The target is the bacterial CRISPR-associated endoribonuclease Cas2.

Target sequence: MPDTERHRFIVCYDVREPKRLRKTHGTMLGYGDPLQYSVFVCDLSEQERLLMEEALLRVVKVPEDWVHIIDLGPARGRALKRIRSLANRAFAAPQRYKVV

Starting binder: MKYVYELVSSREIEITVPKEDAPNLSDFTIEGENELDGTLFEIKIKPTKDGNTFIIRLRLKKYKKVEV

All structures and binding effects below are computational predictions, not measurements.

## Mutant 1

If R11->Y/L58->T is engineered into the binder, the target is predicted to find it a far looser partner. In the starting design, our first baseline, the binder's R11 (first strand) hydrogen-bonds to the backbone of target L35, and its L58 (fourth strand) packs against target I10. The mutant has no reliable pose. Tyrosine lacks arginine's flexible reach and threonine offers less hydrophobic surface than leucine, so either could be responsible.

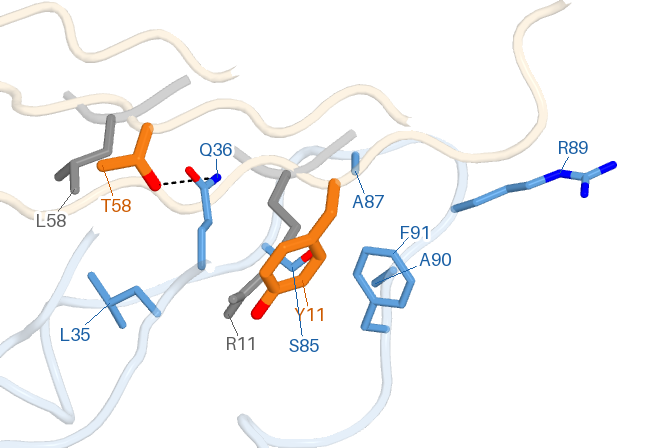
R11->Y/L58->T near target L35, Q36 and S85, with old side chains gray, new ones orange and target residues blue. The close-ups each come from a single predicted structure, whose polar contacts are dashed; only those that persist from model to model count as bonds in the text.

## Mutant 2

After E33->S/L58->K, predicted affinity is much lower, and the binder cannot be placed with confidence. Its loop residue E33 only grazes target D14, whereas L58 rests on target I10. Putting a charge against that hydrophobic side chain is the likelier problem, though neither mutation is tested alone.

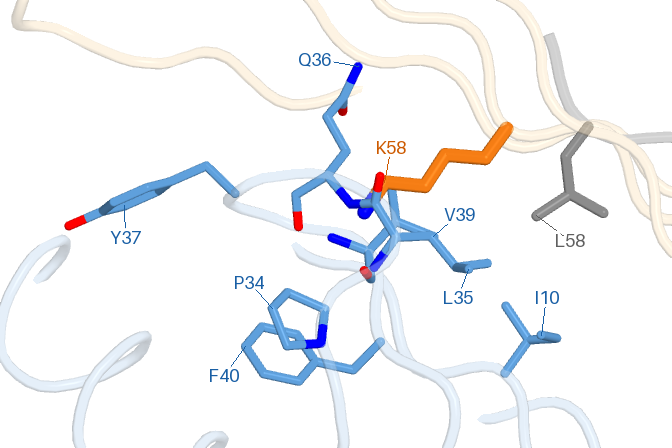
L58->K laid onto the baseline pose, near target I10, L35 and V39.

## Mutant 3

The interface with V17->M/N34->I is likely far worse than the baseline's. The binder's V17 packs against target L72, while its loop residue N34 hydrogen-bonds to the backbone of target V15 and touches target L21. No dependable pose emerges. Isoleucine's side chain cannot hydrogen-bond, and methionine may be too long for valine's spot.

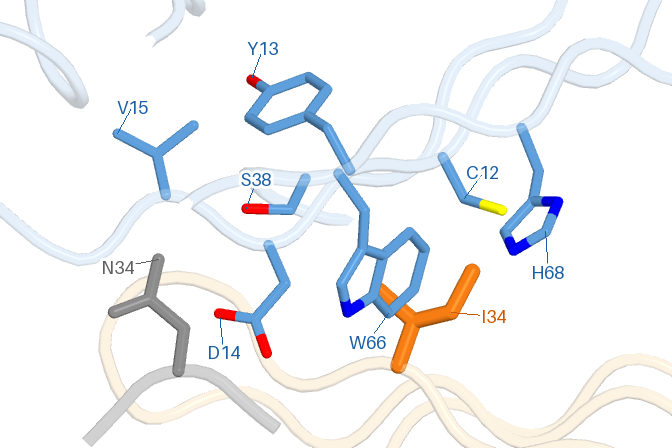
N34->I laid onto the baseline pose, near target D14, V15 and S38.

## Mutant 4

Bottom line on E14->W/E33->K: poorer predicted binding. The binder's E14, on the first strand, forms a salt bridge with target R84, but tryptophan finds no lasting contact. K33 does gain a backbone hydrogen bond to target D14. However, the pose shifts, binder R11 loses target L35, binder I30 loses target I70, and binder E35 ends up near the like-charged target D14. Losing the salt bridge plausibly contributes to the slip.

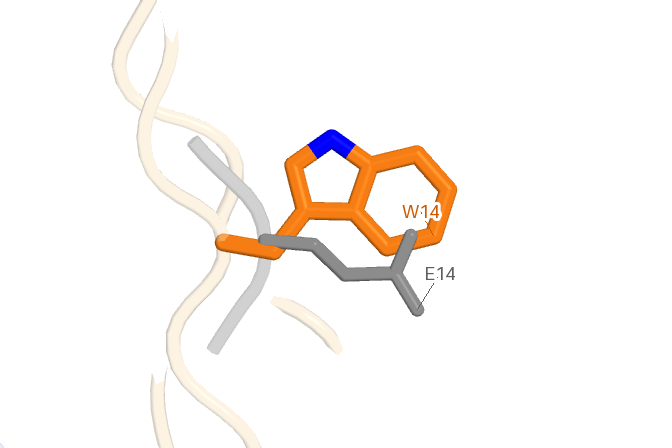
E14->W with the old binder laid onto the new pose, where no target residue is close enough to draw.

## Mutant 5

With K44->I/I56->L, affinity for the target will probably increase. Binder position 44 has no stable target contact either way. On the fourth strand, I56 only brushes target L72, while L56 packs against it, suggesting that leucine's branching fits this hydrophobic spot better. Elsewhere, binder E6 picks up target R96 and binder Y5 lets go of target Y97. Both mutations enter the baseline.

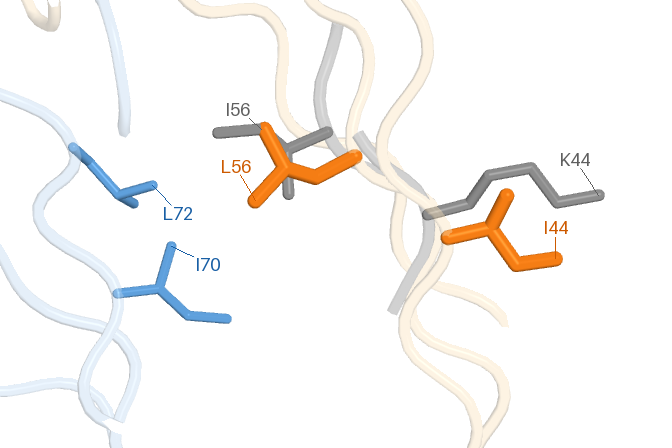
I56->L and K44->I, with target I70 and L72.

## Mutant 6

Computationally, E20->Q/I30->M is predicted to weaken binding. Binder position 20 stays off the target. I30, on the binder's second strand, packs against target C12, H68 and I70, but methionine keeps only H68. A compact, branched side chain seems to cover this patch of the target's sheet better than a long, flexible one.

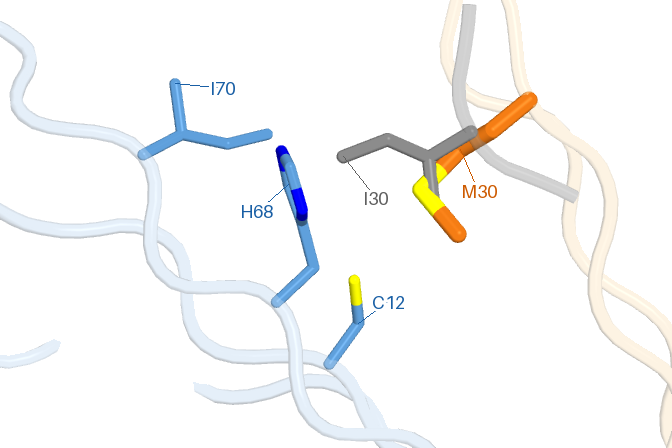
I30->M with target C12, H68 and I70.

## Mutant 7

Put E33->Y/D37->W into the binder, and the target is expected to hold it far more loosely. Both sit in the loop between the binder's second and third strands, where E33 skims target D14 and R16, and D37 lies against target Y37. The mutant yields no trustworthy pose. Two bulky aromatics may be more than this polar loop can accommodate.

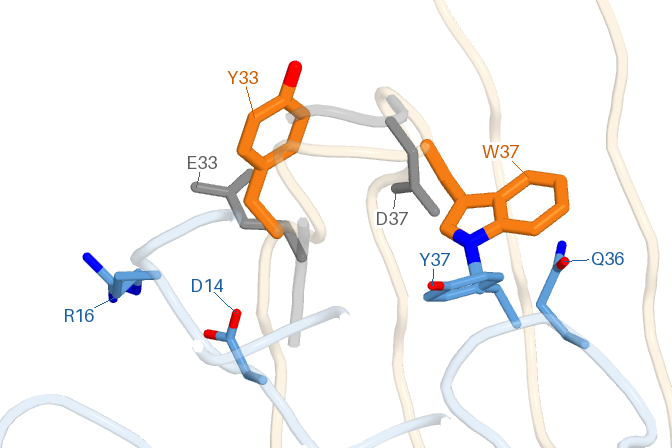
D37->W and E33->Y near target D14, R16, Q36 and Y37.

## Mutant 8

After G32->K/Y63->W, modelled affinity is higher. The binder's G32, on the second strand, hardly reaches target D14, whereas lysine packs against it and forms a salt bridge. The neighboring binder loop also engages, with E33 hydrogen-bonding through backbone to target R16, N34 bonding to the backbone of target V15, and L36 packing on target R16. W63 gives up the tyrosine's contact with target Y97, so the lysine is the more plausible source of the gain. This pair joins the baseline.

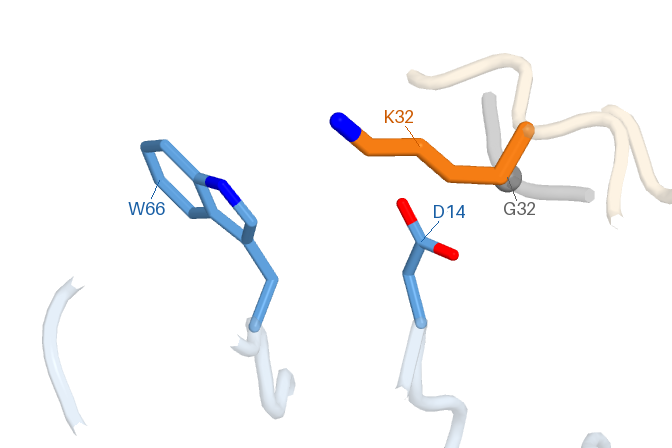
G32->K with target D14 and W66.

## Mutant 9

The interface with R11->K/E33->Q is likely much worse than the baseline's, with no credible pose. The binder's R11 bonds to the backbone of target L35, and its E33 has a backbone hydrogen bond with target R16. Both swaps look conservative, but lysine is shorter than arginine and has fewer hydrogen-bond donors, while glutamine removes a negative charge near target R16. Either might matter.

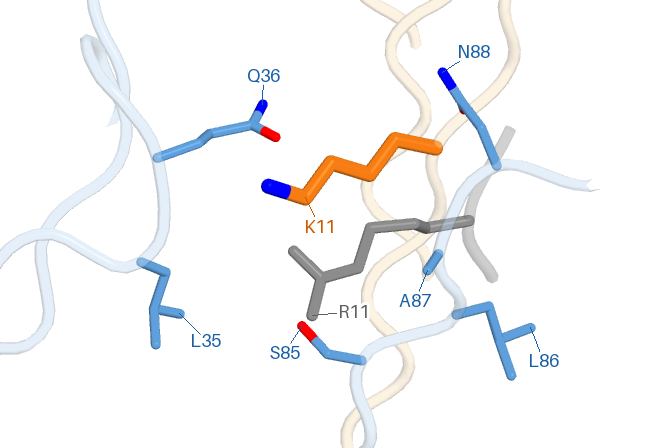
R11->K near target L35, Q36 and N88.

## Mutant 10

Bottom line on T16->E/L60->F: much poorer predicted binding. The binder's T16 lightly touches target R78 and L80, and its L60, on the fourth strand, packs against target L35 and Q36. The mutant's placement is too uncertain to read contacts from. A rigid ring may crowd leucine's site, and losing a strand-favoring threonine may unsettle the binder's first strand.

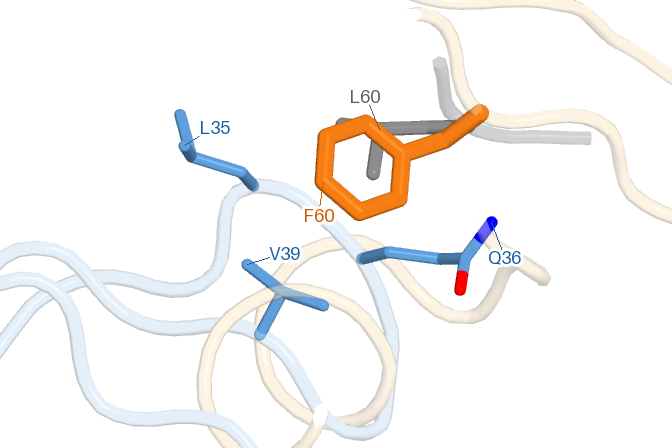
L60->F laid onto the baseline pose, with target L35, Q36 and V39.

## Mutant 11

With S9->D/W63->V, affinity will probably rise. Binder position 9 makes no persistent contact before or after. At position 63, valine packs against target Y97 where tryptophan does not, perhaps because it fits more easily. Binder I15 also gains target I10, and binder I30 gains target C12 and I70. This closer hydrophobic packing apparently outweighs losses that include the salt bridge from binder K32 to target D14. Both mutations carry forward into the baseline.

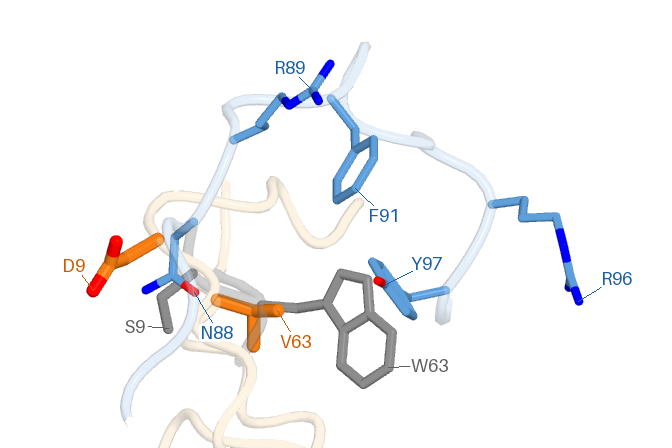
S9->D and W63->V, with target N88, R89, R96 and Y97.

## Mutant 12

In the calculations, V4->T/E14->K is predicted to weaken binding sharply, leaving no convincing pose. The binder's V4 has only glancing contact with target K98 and V99. Its E14 does much more, pairing backbones with target R84, forming a salt bridge to that residue and packing on target L86. Lysine would turn the attraction into repulsion. Together with mutant 4, this suggests that position 14 needs an acid.

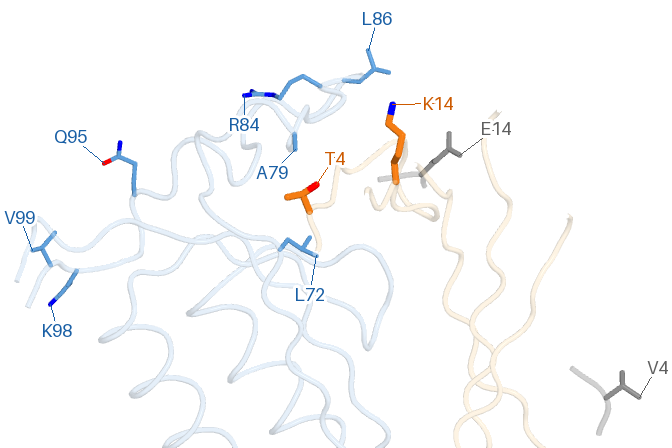
E14->K and V4->T, with target R84, L86, K98 and V99.

## Mutant 13

If R11->K/K32->G goes into the binder, the target is predicted to find it a much weaker partner. The binder's R11 bonds to the backbone of target L35 and packs on target N88, but lysine only grazes them. K32 packs against target D14 and W66, while glycine retains just a trace of the W66 contact. Binder N34 also loses target D14 and R16. Two sites loosen at once, so the cost cannot be assigned to one.

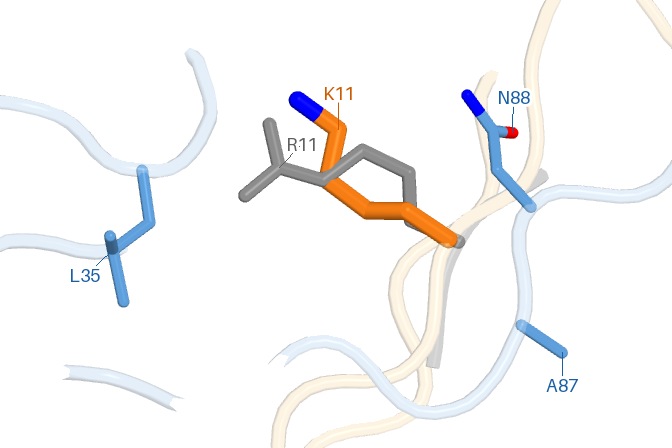
R11->K with target L35, A87 and N88.

## Mutant 14

After Y3->W/R11->Y, computed affinity is far lower. The binder's Y3 has only a faint contact with target V99, which tryptophan drops. Y11 packs on target S85 but gives up arginine's hydrogen bond to target L35 and its contact with target N88. Every mutant replacing R11 has fared badly, which points to a need for arginine, although each carries a second mutation.

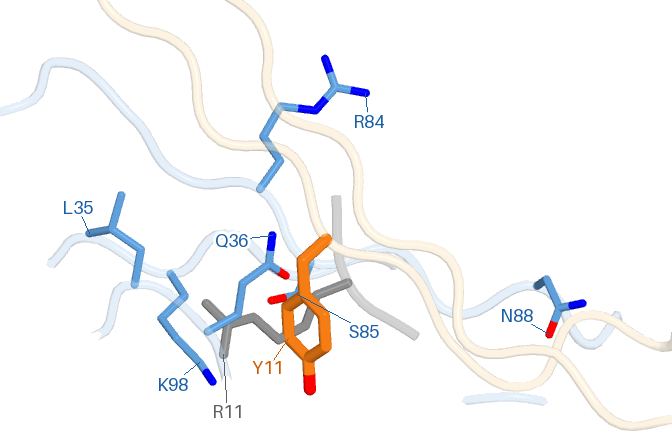
R11->Y near target L35, S85 and N88.

## Mutant 15

The interface with M1->E/K32->G is likely far worse than the baseline's. Binder position 1 stays clear of the target. Glycine again loses the packing on target D14 and most of that on W66, and binder N34 again loses target D14 and R16. Seeing this with R11 intact suggests that K32 both covers its own site and helps position the following loop.

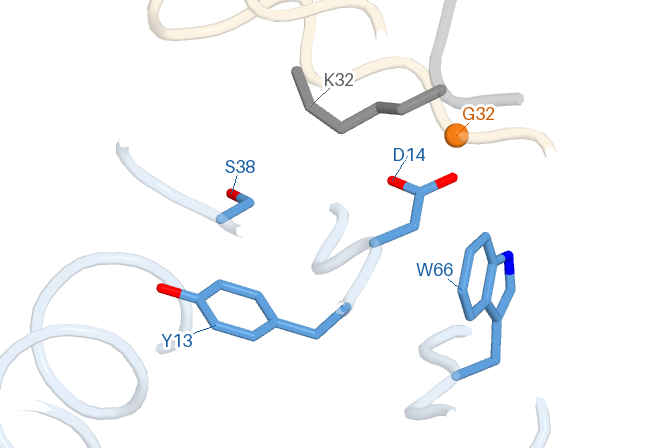
K32->G with target Y13, D14, S38 and W66.

## Mutant 16

Bottom line on M1->K/A22->H: substantially poorer predicted binding. Position 1 again makes no lasting contact. The binder's loop residue A22 packs on target L72. Histidine keeps that contact, packs on target D71 and hydrogen-bonds to its backbone, but binder L56 comes away from target L72. The larger ring may disturb this hydrophobic cluster, though the contacts do not fully explain so large a drop.

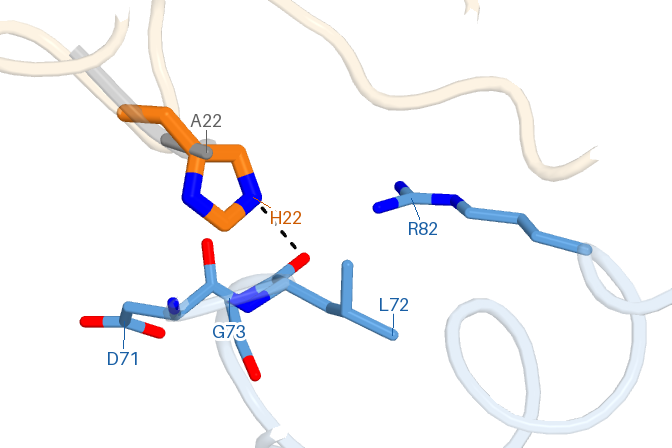
A22->H with target D71, L72, G73 and R82.

## Mutant 17

With D21->E/K61->E, affinity will probably stay about the same. The binder's loop residue D21 packs on target P74 and forms a salt bridge with target R82. The longer glutamate instead touches target G77 and R78, with a salt bridge and a hydrogen bond to the latter. Position 61 loses its backbone hydrogen bond to target Q36, while binder K32 gains a hydrogen bond to target S38. The trades seem to cancel, and the baseline is unchanged.

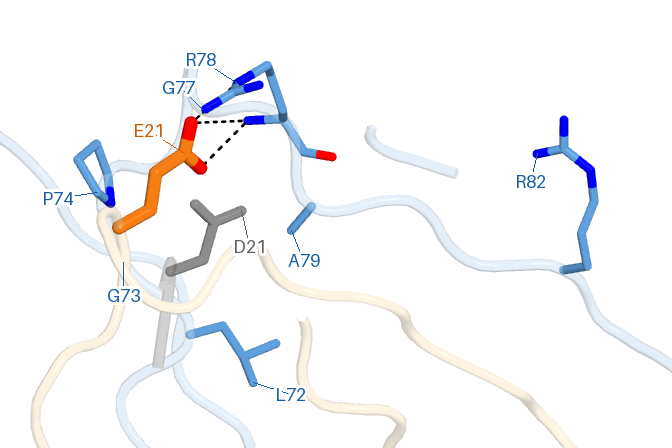
D21->E with target P74, G77, R78 and R82.

## Mutant 18

In the modelling, M1->W/K32->Y is predicted to weaken binding greatly. Position 1 still has no stable contact. Y32 packs on and hydrogen-bonds to target D14, but lacks lysine's charge and its contact with target W66. Binder I15, F28 and I30 also lose target I10, H68 and C12, respectively. The stiff ring may hold the binder off the target's sheet, although an indirect effect of position 1 cannot be excluded.

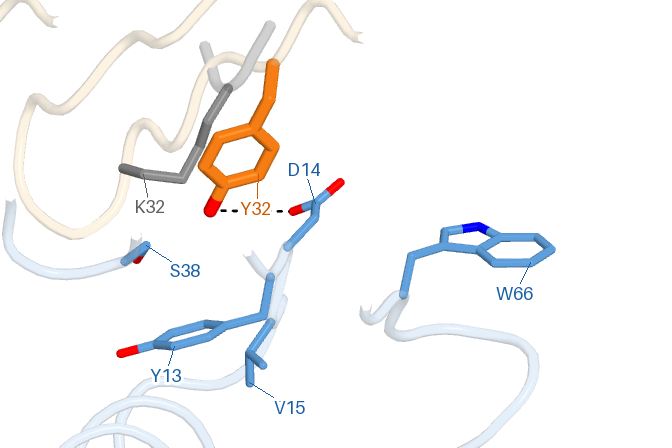
K32->Y with target Y13, D14, S38 and W66.

## What the predictions favor

The best design overall is mutant 11, predicted to bind far better than the start, with a confidently modelled interface. Its net changes are S9->D/G32->K/K44->I/I56->L/Y63->V.

Final binder: MKYVYELVDSREIEITVPKEDAPNLSDFTIEKENELDGTLFEIIIKPTKDGNTFILRLRLKKVKKVEV

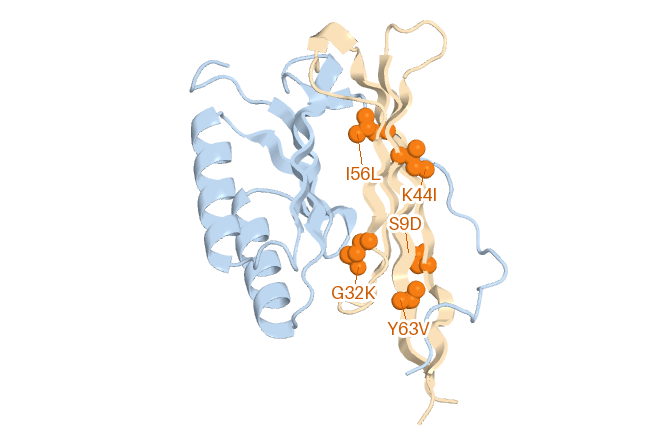
The whole final complex, with the target pale blue, the binder pale orange and side chains that differ from the start as orange spheres.

The predictions favor a snug hydrophobic layer over the target's sheet. Binder I15 and L58 cover target I10, while binder I30, F41 and I43 cover target C12 and parts of the surface around W66, H68 and I70. Binder V17, A22 and L56 surround target L72. Leucine at binder position 60 suits target L35 and Q36, and valine at 63 suits target Y97.

Around that layer, the binder's first strand pairs backbones with target R82, R84 and L86. The favored polar side chains on the binder are arginine at 11 for the backbone of target L35, glutamate at 14 for target R84, lysine at 32 across target D14 and W66, and asparagine at 34 beside target D14 and R16. Either acid appears acceptable at 21.

Since mutations come in pairs, these preferences are inferences. They argue against polar residues at binder position 58, methionine at 17 or 30, bulky rings at 22, 32, 37 or 60, and replacing R11, E14, K32 or E33. A new hydrogen bond is not expected to pay off if it costs hydrophobic packing nearby.